# Fitting a nanobody to a Eubacterium protein phosphatase 2C

A lysine projects from a helix in this site on Eubacterium protein phosphatase 2C, offering a binder both a positive tip and a greasy stem. More lysines lie nearby, along with a strand whose backbone is available for hydrogen bonds.

Target sequence: MDSVKITYDSITDIGKRKNNEDRLLCIHKERDKGTFAVFAVADGVGGRPRGENASTIVMNEVKLWAKKMFYQSEEDTIDPLKELQRLIKCANTHVFNYGVKNGIHPGSTLTMLLFYDSAIYLAHVGDSVAYQIENGFSYKISDDHIGYRGKKKGLTSCIGTREKVNVIQTRKLKANLPTVFFIGSDGIFNTLQINRYIEPLMNEKKGVLSEIVKNIRAEGETDNATGIVIKVRKNGQ

Starting nanobody (VHH): QVQLQESGGGLVQPGGSLRLSCAASGTVSVILPDGWYRQAPGKERELVASINYSGSTKYAESVEGRFTISRDNVKNTLYLQMNSLKPEDTAMYYCRDDLDDSWGQGTQVTVSS

Predicted structure:
Amino acid sequence: MDSVKITYDSITDIGKRKNNEDRLLCIHKERDKGTFAVFAVADGVGGRPRGENASTIVMNEVKLWAKKMFYQSEEDTIDPLKELQRLIKCANTHVFNYGVKNGIHPGSTLTMLLFYDSAIYLAHVGDSVAYQIENGFSYKISDDHIGYRGKKKGLTSCIGTREKVNVIQTRKLKANLPTVFFIGSDGIFNTLQINRYIEPLMNEKKGVLSEIVKNIRAEGETDNATGIVIKVRKNGQ
Amino acid sequence: QVQLQESGGGLVQPGGSLRLSCAASGTVSVILPDGWYRQAPGKERELVASINYSGSTKYAESVEGRFTISRDNVKNTLYLQMNSLKPEDTAMYYCRDDLDDSWGQGTQVTVSS
């Protein structure tokens, strides 16, 4: 089992909005059994009064959960897919209860990568996006939880607006190293032509995230835009 | 870059009380501080109190029964209530998010007659 090297970068840009309702988390540590890492984006939805409160609650749950996963004994048997499902269900309960307590219906998306015991896992709810870039090709690895009523787009799953999350995508990922993951809120991806960025993302070109944000703003994107790019390679490469 | 900010330190007489606060300010990157550390002049930084993911607390033997750590997970704020302060508690107090290895700038606590 080869050790891996992880490098990453992130960006957030408020755009034309009054508040940034996106949250991000980047954790990268080493354990005896391999790399422990969490990369997550949460996009607050459901408007008034406080979408940032929902995404904050979700990401606080992710952070507390990450602390739990990191500090647990390495002798414990843990199923990361089950734990990711439990995390999202717990986060949903907390956002839902916050909404009931305050007479509102806030919600949040979550797109998350977990590096745990030499494996990589995706957890995803909502309309944020995750790509895997490998061997010159991009693969959208997140399912769109989006539905249409005529031309009107809406979320078919999000965290906190209902007592139970409708759909939770969790999956163990396959990777041939080197590989790149690119995750972000819909502000990054609404106007993004991913194929234009395959080479600079794979090559870790300095300032690629800033260039992406500049270009999406030039295309008229006004929403909060948050993204994380992660390159994974064999150690010594 | 996310910053932790401590507050609530100061000069106090022996037997007095102080309440320290630590918050992560104005950031999209989430920080949840979980520990208080202190460093007296000429000494190594030492753990004072911590609170883990489940809310369980740990205290240095020298402060147990006198100090109480608590956390507000909505405001992402960590607190240290310090009662029955002694001259030996004089130090710069730091908060930390252990998983991020993020530190605050510190707040001075001085216990002196």

Binding was never measured, and every structure and outcome here is a computed prediction. Residues are numbered sequentially along each chain, not by an antibody scheme.

The lysine is target K63. At the start, it and target K67 meet the binder's CDR1 and CDR3 loops. Each step makes replacements in the parent sequence, meaning the best design so far.

## Step 1: V30Y + D34Y + Y53E + L99W

What happens when CDR1 and CDR3 gain aromatic rings and CDR2 loses one?

Result: The combination is expected to hurt badly. In the parent sequence, V30 rests against target R23 and M59, D34 pairs with target K67, Y53 lies along target K67 and K68, and L99 sits by target I27 and F70. The variant has no reliable placement, perhaps because of crowding and the lost charge pair.

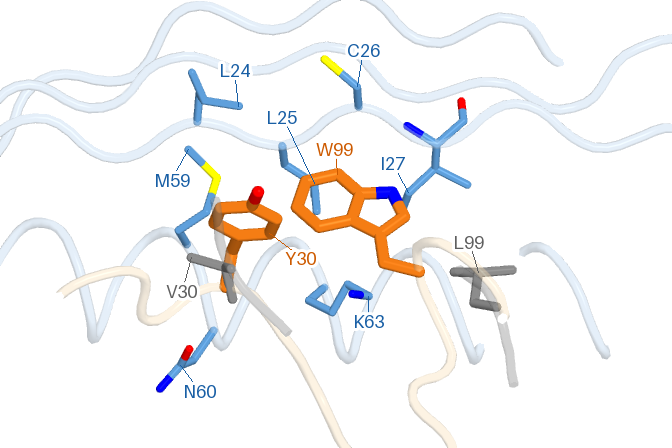
L99W and V30Y overlaid on the parent pose, with old side chains gray, new ones orange and target residues, including I27, M59 and K63, blue. Only one of the repeated predictions is pictured each time, with dashes for its possible hydrogen bonds; the discussion ignores those that don't recur across predictions.

## Step 2: V28Q + L32E + D97G + L99Q

How do three polar replacements and a CDR3 glycine fare?

Result: They are computed to be very unfavorable. Binder V28, L32 and L99 supplied nonpolar contacts, while D97 formed salt bridges with target K63 and K67. Giving up all of these may explain why no dependable complex emerges.

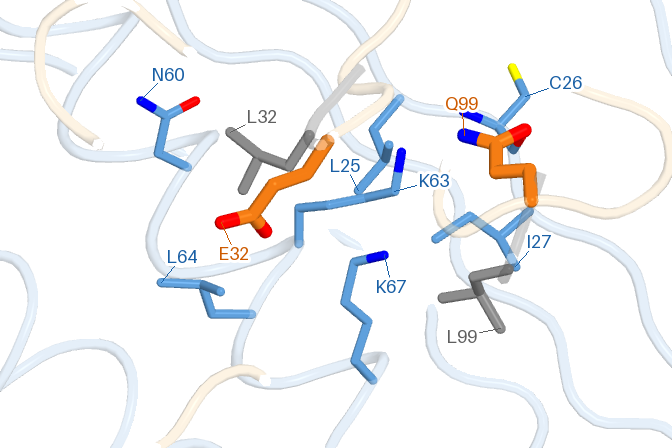
L99Q and L32E overlaid on the parent pose near target I27, L64 and K67.

## Step 3: L32E + D100M

What if CDR1 gains an acid and CDR3 trades one for methionine?

Result: This pair is expected to hurt. E32 forms a salt bridge with target K67 but loses leucine's contact with target K63 and L64. M100 exchanges a salt bridge to target K63 for packing against target L25, I27 and K63. Elsewhere, binder V30 loses its backbone bond to target L24 and binder D34 its salt bridge, so the losses seem to outweigh the gains.

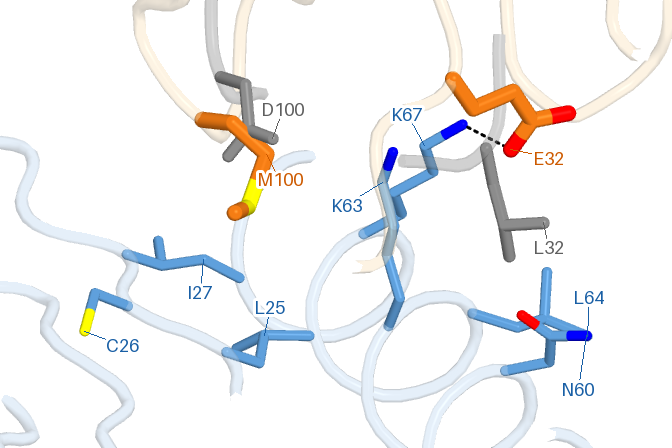
L32E and D100M beside target L25, I27, K63 and K67.

## Step 4: S29R + D97E

What do longer, charged side chains do at these CDR1 and CDR3 positions?

Result: They are expected to help, and the variant becomes the parent sequence. Binder S29 only grazed target L24, whereas R29 lies against it and hydrogen-bonds to the backbone of target C26. E97 keeps the salt bridges to target K63 and K67 and now packs against both, plausibly through its extra methylene. Either replacement could account for the gain.

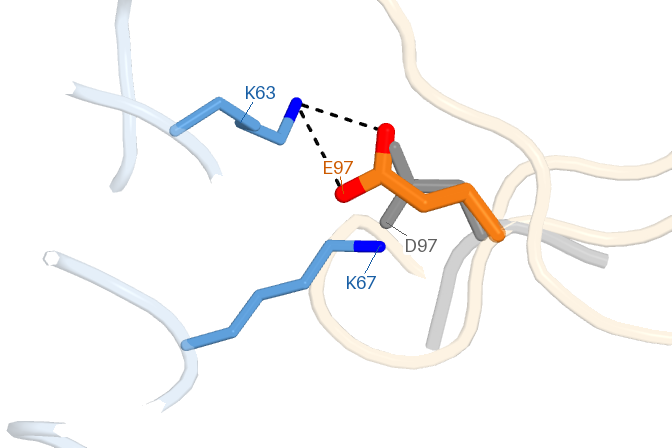
D97E with target K63 and K67.

## Step 5: V28D + Y53R

How does the site respond to an acid in CDR1 and a base in CDR2?

Result: The effect is computed to be strongly unfavorable, and the binder's position becomes uncertain. V28 nestled among target T12, N20, R23 and L24, where burying a charge may be costly. R53 would bring positive charge toward target K67 and K68.

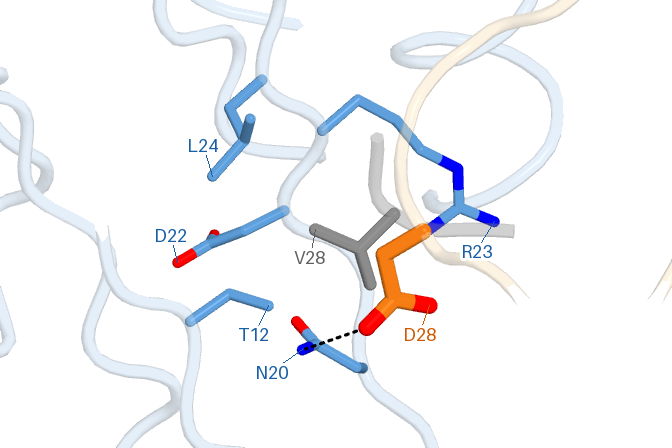
V28D among target T12, N20, R23 and L24.

## Step 6: L32Q + D100R

What follows from a CDR1 amide and a CDR3 charge reversal?

Result: Together they are expected to hurt greatly, leaving no trustworthy pose. L32 touched target N60, K63 and L64, and D100 paired with target K63. Glutamine probably suits that patch less well, and arginine could repel the lysine.

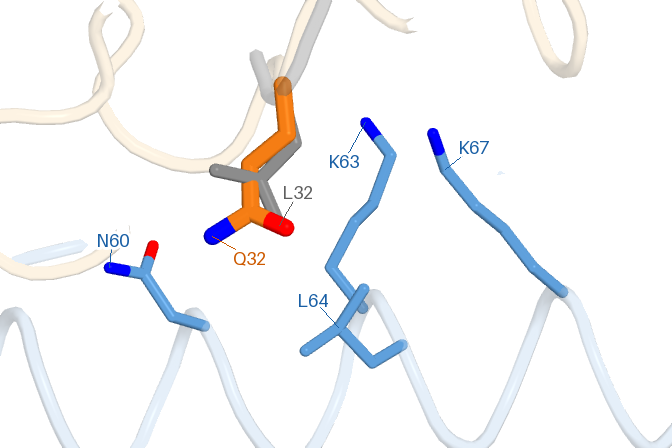
L32Q overlaid on the parent pose by target N60, K63 and L64.

## Step 7: T27L + I31T + Y53H + D98R

Do these replacements across all three loops help or hurt?

Result: They are expected to hurt severely. Binder T27 made a backbone hydrogen bond to target R23, I31 brushed target K63, Y53 leaned on the helix, and D98 hydrogen-bonded to target Y71. The new complex is too uncertain to reveal which change matters.

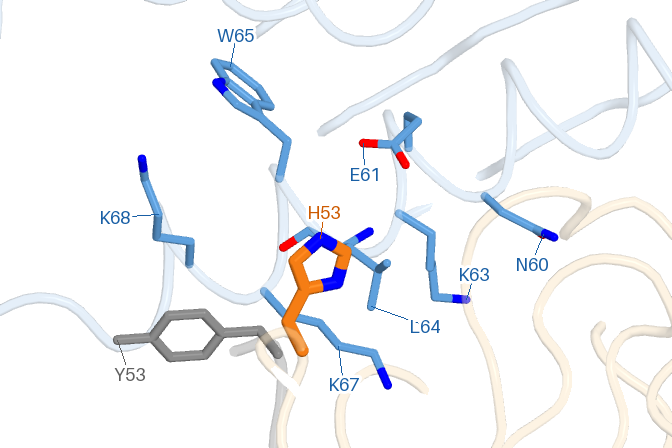
Y53H overlaid on the parent pose near target L64, K67 and K68.

## Step 8: V28W + L99F

What if aliphatic residues in CDR1 and CDR3 become aromatic?

Result: The change is computed to be highly unfavorable, and the binder sits differently. F99 keeps leucine's partners and adds target A66 and Y71. W28, however, leaves the patch around target L24 for target E52, I57 and Y98, suggesting that tryptophan is too large for valine's place.

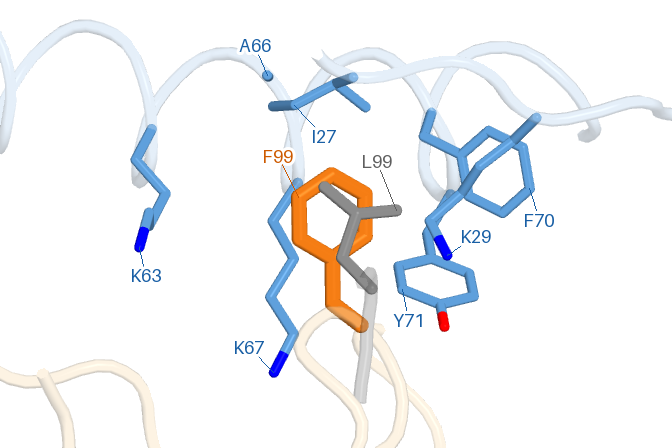
L99F among target I27, A66, F70 and Y71.

## Step 9: I31V + L99I

How do modest changes of shape in CDR1 and CDR3 play out?

Result: These are computed to be favorable, and both enter the parent sequence. V31, like the isoleucine before it, hardly reaches target K63. I99 stays against target I27, K67 and F70, and adds a backbone hydrogen bond to target Y71. That bond may contribute, although the replacements are not tested separately.

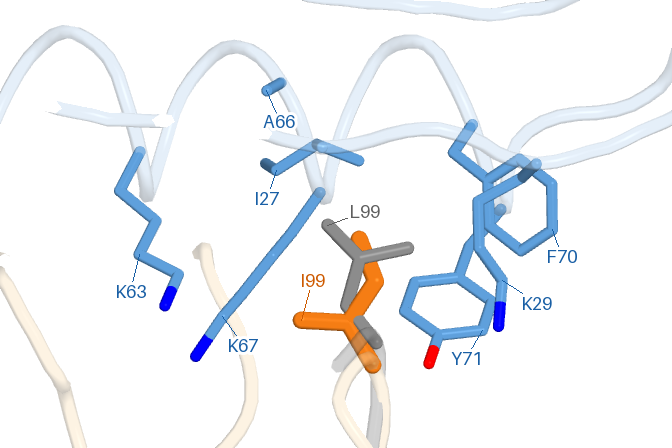
L99I with target I27, K67, F70 and Y71.

## Step 10: T27D + K58N

What comes of adding an acid to CDR1 and removing a base from CDR2?

Result: The pair is computed to be about neutral, so the parent sequence stays. D27 keeps threonine's backbone bond to target R23 and adds packing and a salt bridge there. Binder position 58 makes no lasting contact in either form. The contacts do not explain the lack of gain.

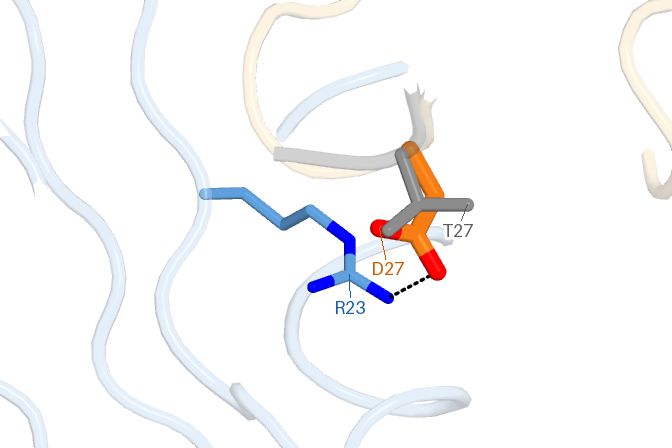
T27D beside target R23.

## Step 11: T27D + R29Y + S56R + D101E

How does T27D fare alongside a further replacement in each loop?

Result: This set is expected to help, and all four join the parent sequence. D27 again pairs with target R23. Y29 keeps arginine's hydrogen bond to target S10 and contact with target L24, and also packs against that serine. Binder position 101, previously unengaged, gains a salt bridge to target K29, while position 56 still has no steady partner. The benefit may be shared.

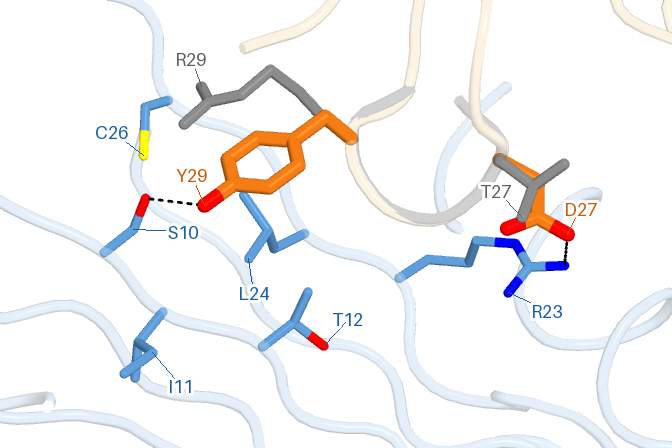
R29Y and T27D near target S10, R23 and L24.

## Step 12: D27T + S54D + E97D + I99L

What if three positions revert and CDR2 gains an aspartate?

Result: The variant is computed to be unfavorable. T27 gives up the salt bridge to target R23, D97 keeps its charge pairs but no longer packs against target K63 and K67, and L99 loses target Y71. Binder position 54 has no stable contact either way, so the reversions are the likelier cause.

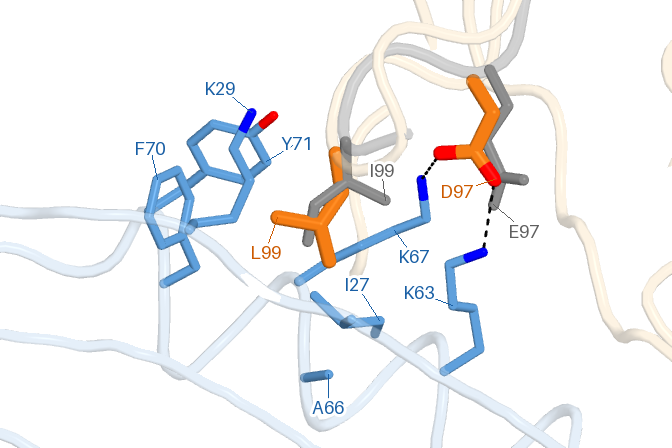
I99L and E97D with target K63, K67, F70 and Y71.

## Step 13: D27T + V28I

What happens when one CDR1 residue reverts and its neighbor grows by a carbon?

Result: This is expected to hurt a great deal, with no convincing pose remaining. D27 paired with target R23, and V28 fitted between target T12, N20, R23 and L24. Other designs hold their pose with T27, so suspicion falls on isoleucine overfilling a tight space.

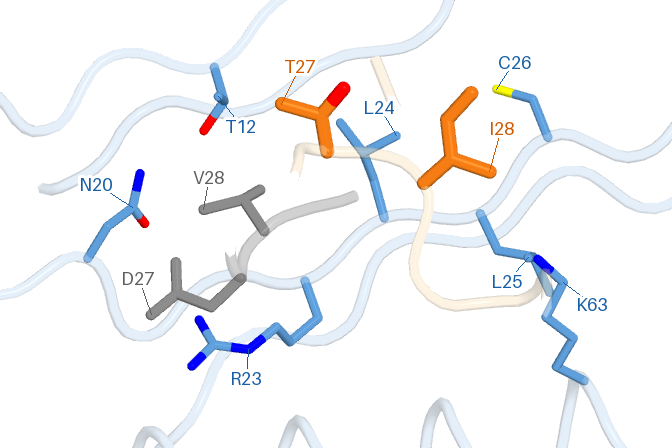
V28I and D27T overlaid on the parent pose by target T12, N20, R23 and L24.

## Step 14: V28R + L32I + Y53L + I99V

How does a CDR1 arginine combine with an aliphatic replacement in each loop?

Result: The outcome is computed to be sharply unfavorable, and the binder cannot be placed reliably. Arginine may not fit where V28 met target L24. The other replacements reshape or shrink side chains that lay against target L64, K67 and F70.

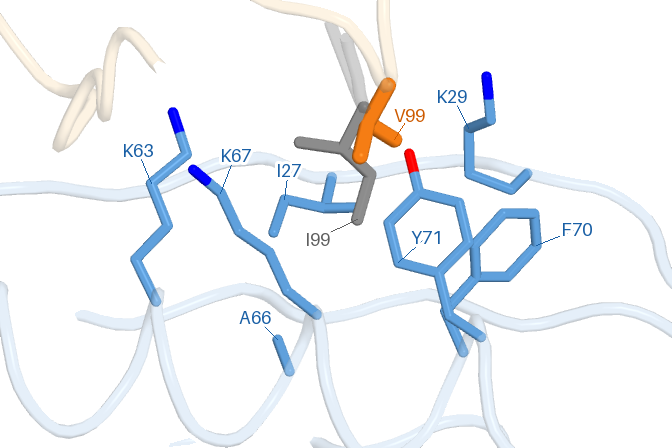
I99V overlaid on the parent pose near target I27, F70 and Y71.

## Step 15: D27T + V30I + P33A + I99L

What do two reversions do alongside isoleucine and alanine in CDR1?

Result: They are expected to hurt. I30 retains valine's contacts, and binder position 33 remains without a steady partner. T27 loses the salt bridge to target R23, L99 loses target Y71, and binder E97 stops packing against target K63. These losses may be responsible, and removing proline could also loosen the loop.

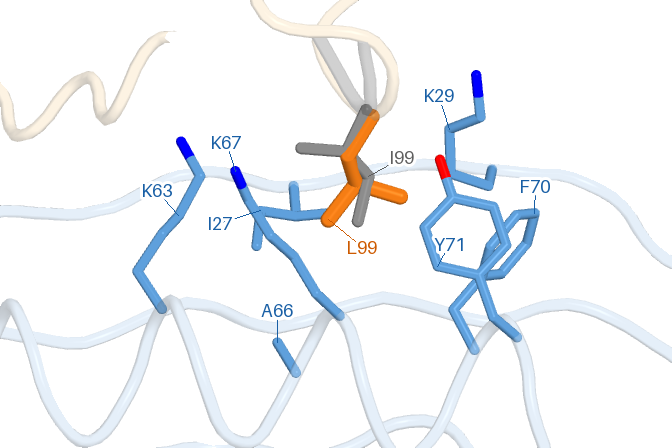
I99L among target I27, K67, F70 and Y71.

## Step 16: V30E + L32Y + D34Y + I99M

What if CDR1 takes a glutamate and two tyrosines, and CDR3 a methionine?

Result: A large unfavorable effect is computed, with no well-defined complex. Plausible causes include a charge where V30 met target M59, bulk where L32 met target L64, loss of D34's bridge to target K67, and a floppier side chain beside target F70.

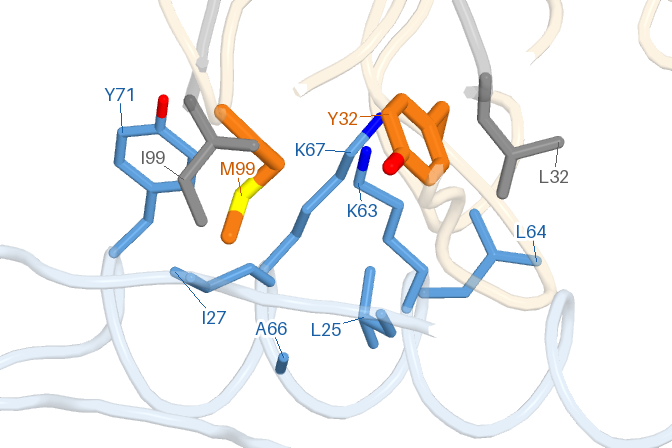
I99M and L32Y overlaid on the parent pose by target I27, L64, K67 and Y71.

## Step 17: V30G + L32Q

How do glycine and glutamine perform in CDR1?

Result: They are expected to hurt substantially, and the pose is unresolved. Glycine removes the side chain that touched target R23 and M59, and its flexibility may weaken backbone pairing with target L24. Glutamine puts a polar group where leucine met target L64.

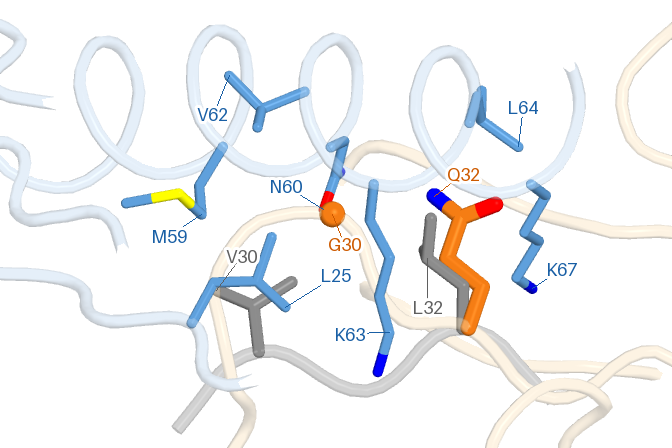
V30G and L32Q overlaid on the parent pose near target M59, K63 and L64.

## T27D + S29Y + I31V + S56R + D97E + L99I + D101E

The best design comes from step 11 and carries forward the replacements of steps 4 and 9, except that tyrosine succeeds arginine at binder position 29. It is computed to be far more favorable than the start, with a confidently predicted interface.

Final sequence: QVQLQESGGGLVQPGGSLRLSCAASGDVYVVLPDGWYRQAPGKERELVASINYSGRTKYAESVEGRFTISRDNVKNTLYLQMNSLKPEDTAMYYCREDIDESWGQGTQVTVSS

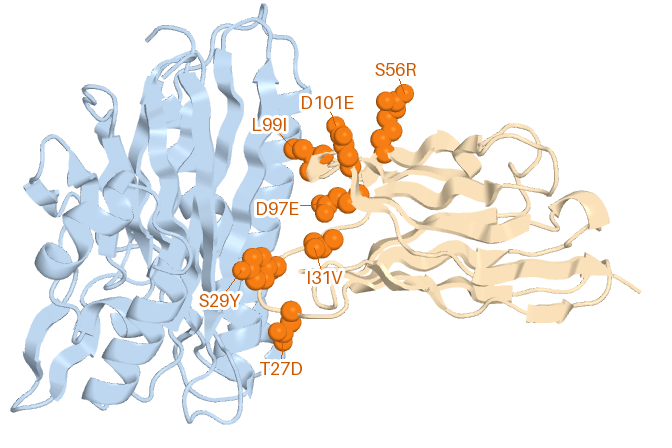
The whole final complex, with the target pale blue, the binder pale orange and side chains that differ from the start as orange spheres.

## What this target wants

In CDR1, the predictions favor compact valines at binder positions 28 and 30, whose backbones pair with target L24, and a tyrosine between them that reaches target S10. Against the target's helix, they favor the nonpolar surfaces of binder L32 and Y53. At binder position 99, isoleucine appears to suit the patch formed by target I27, F70 and Y71.

Around these contacts, the predictions favor acids facing the target's positive charges: binder D34, E97 and D100 toward target K63 and K67, and binder E101 toward target K29. Binder D27 pairs with target R23, though its own benefit is unproven.

The predictions argue against enlarging or charging binder position 28, making position 32 polar, replacing Y53, or removing the acids that face the lysines. Every step combines replacements, so these preferences for single positions remain inferences.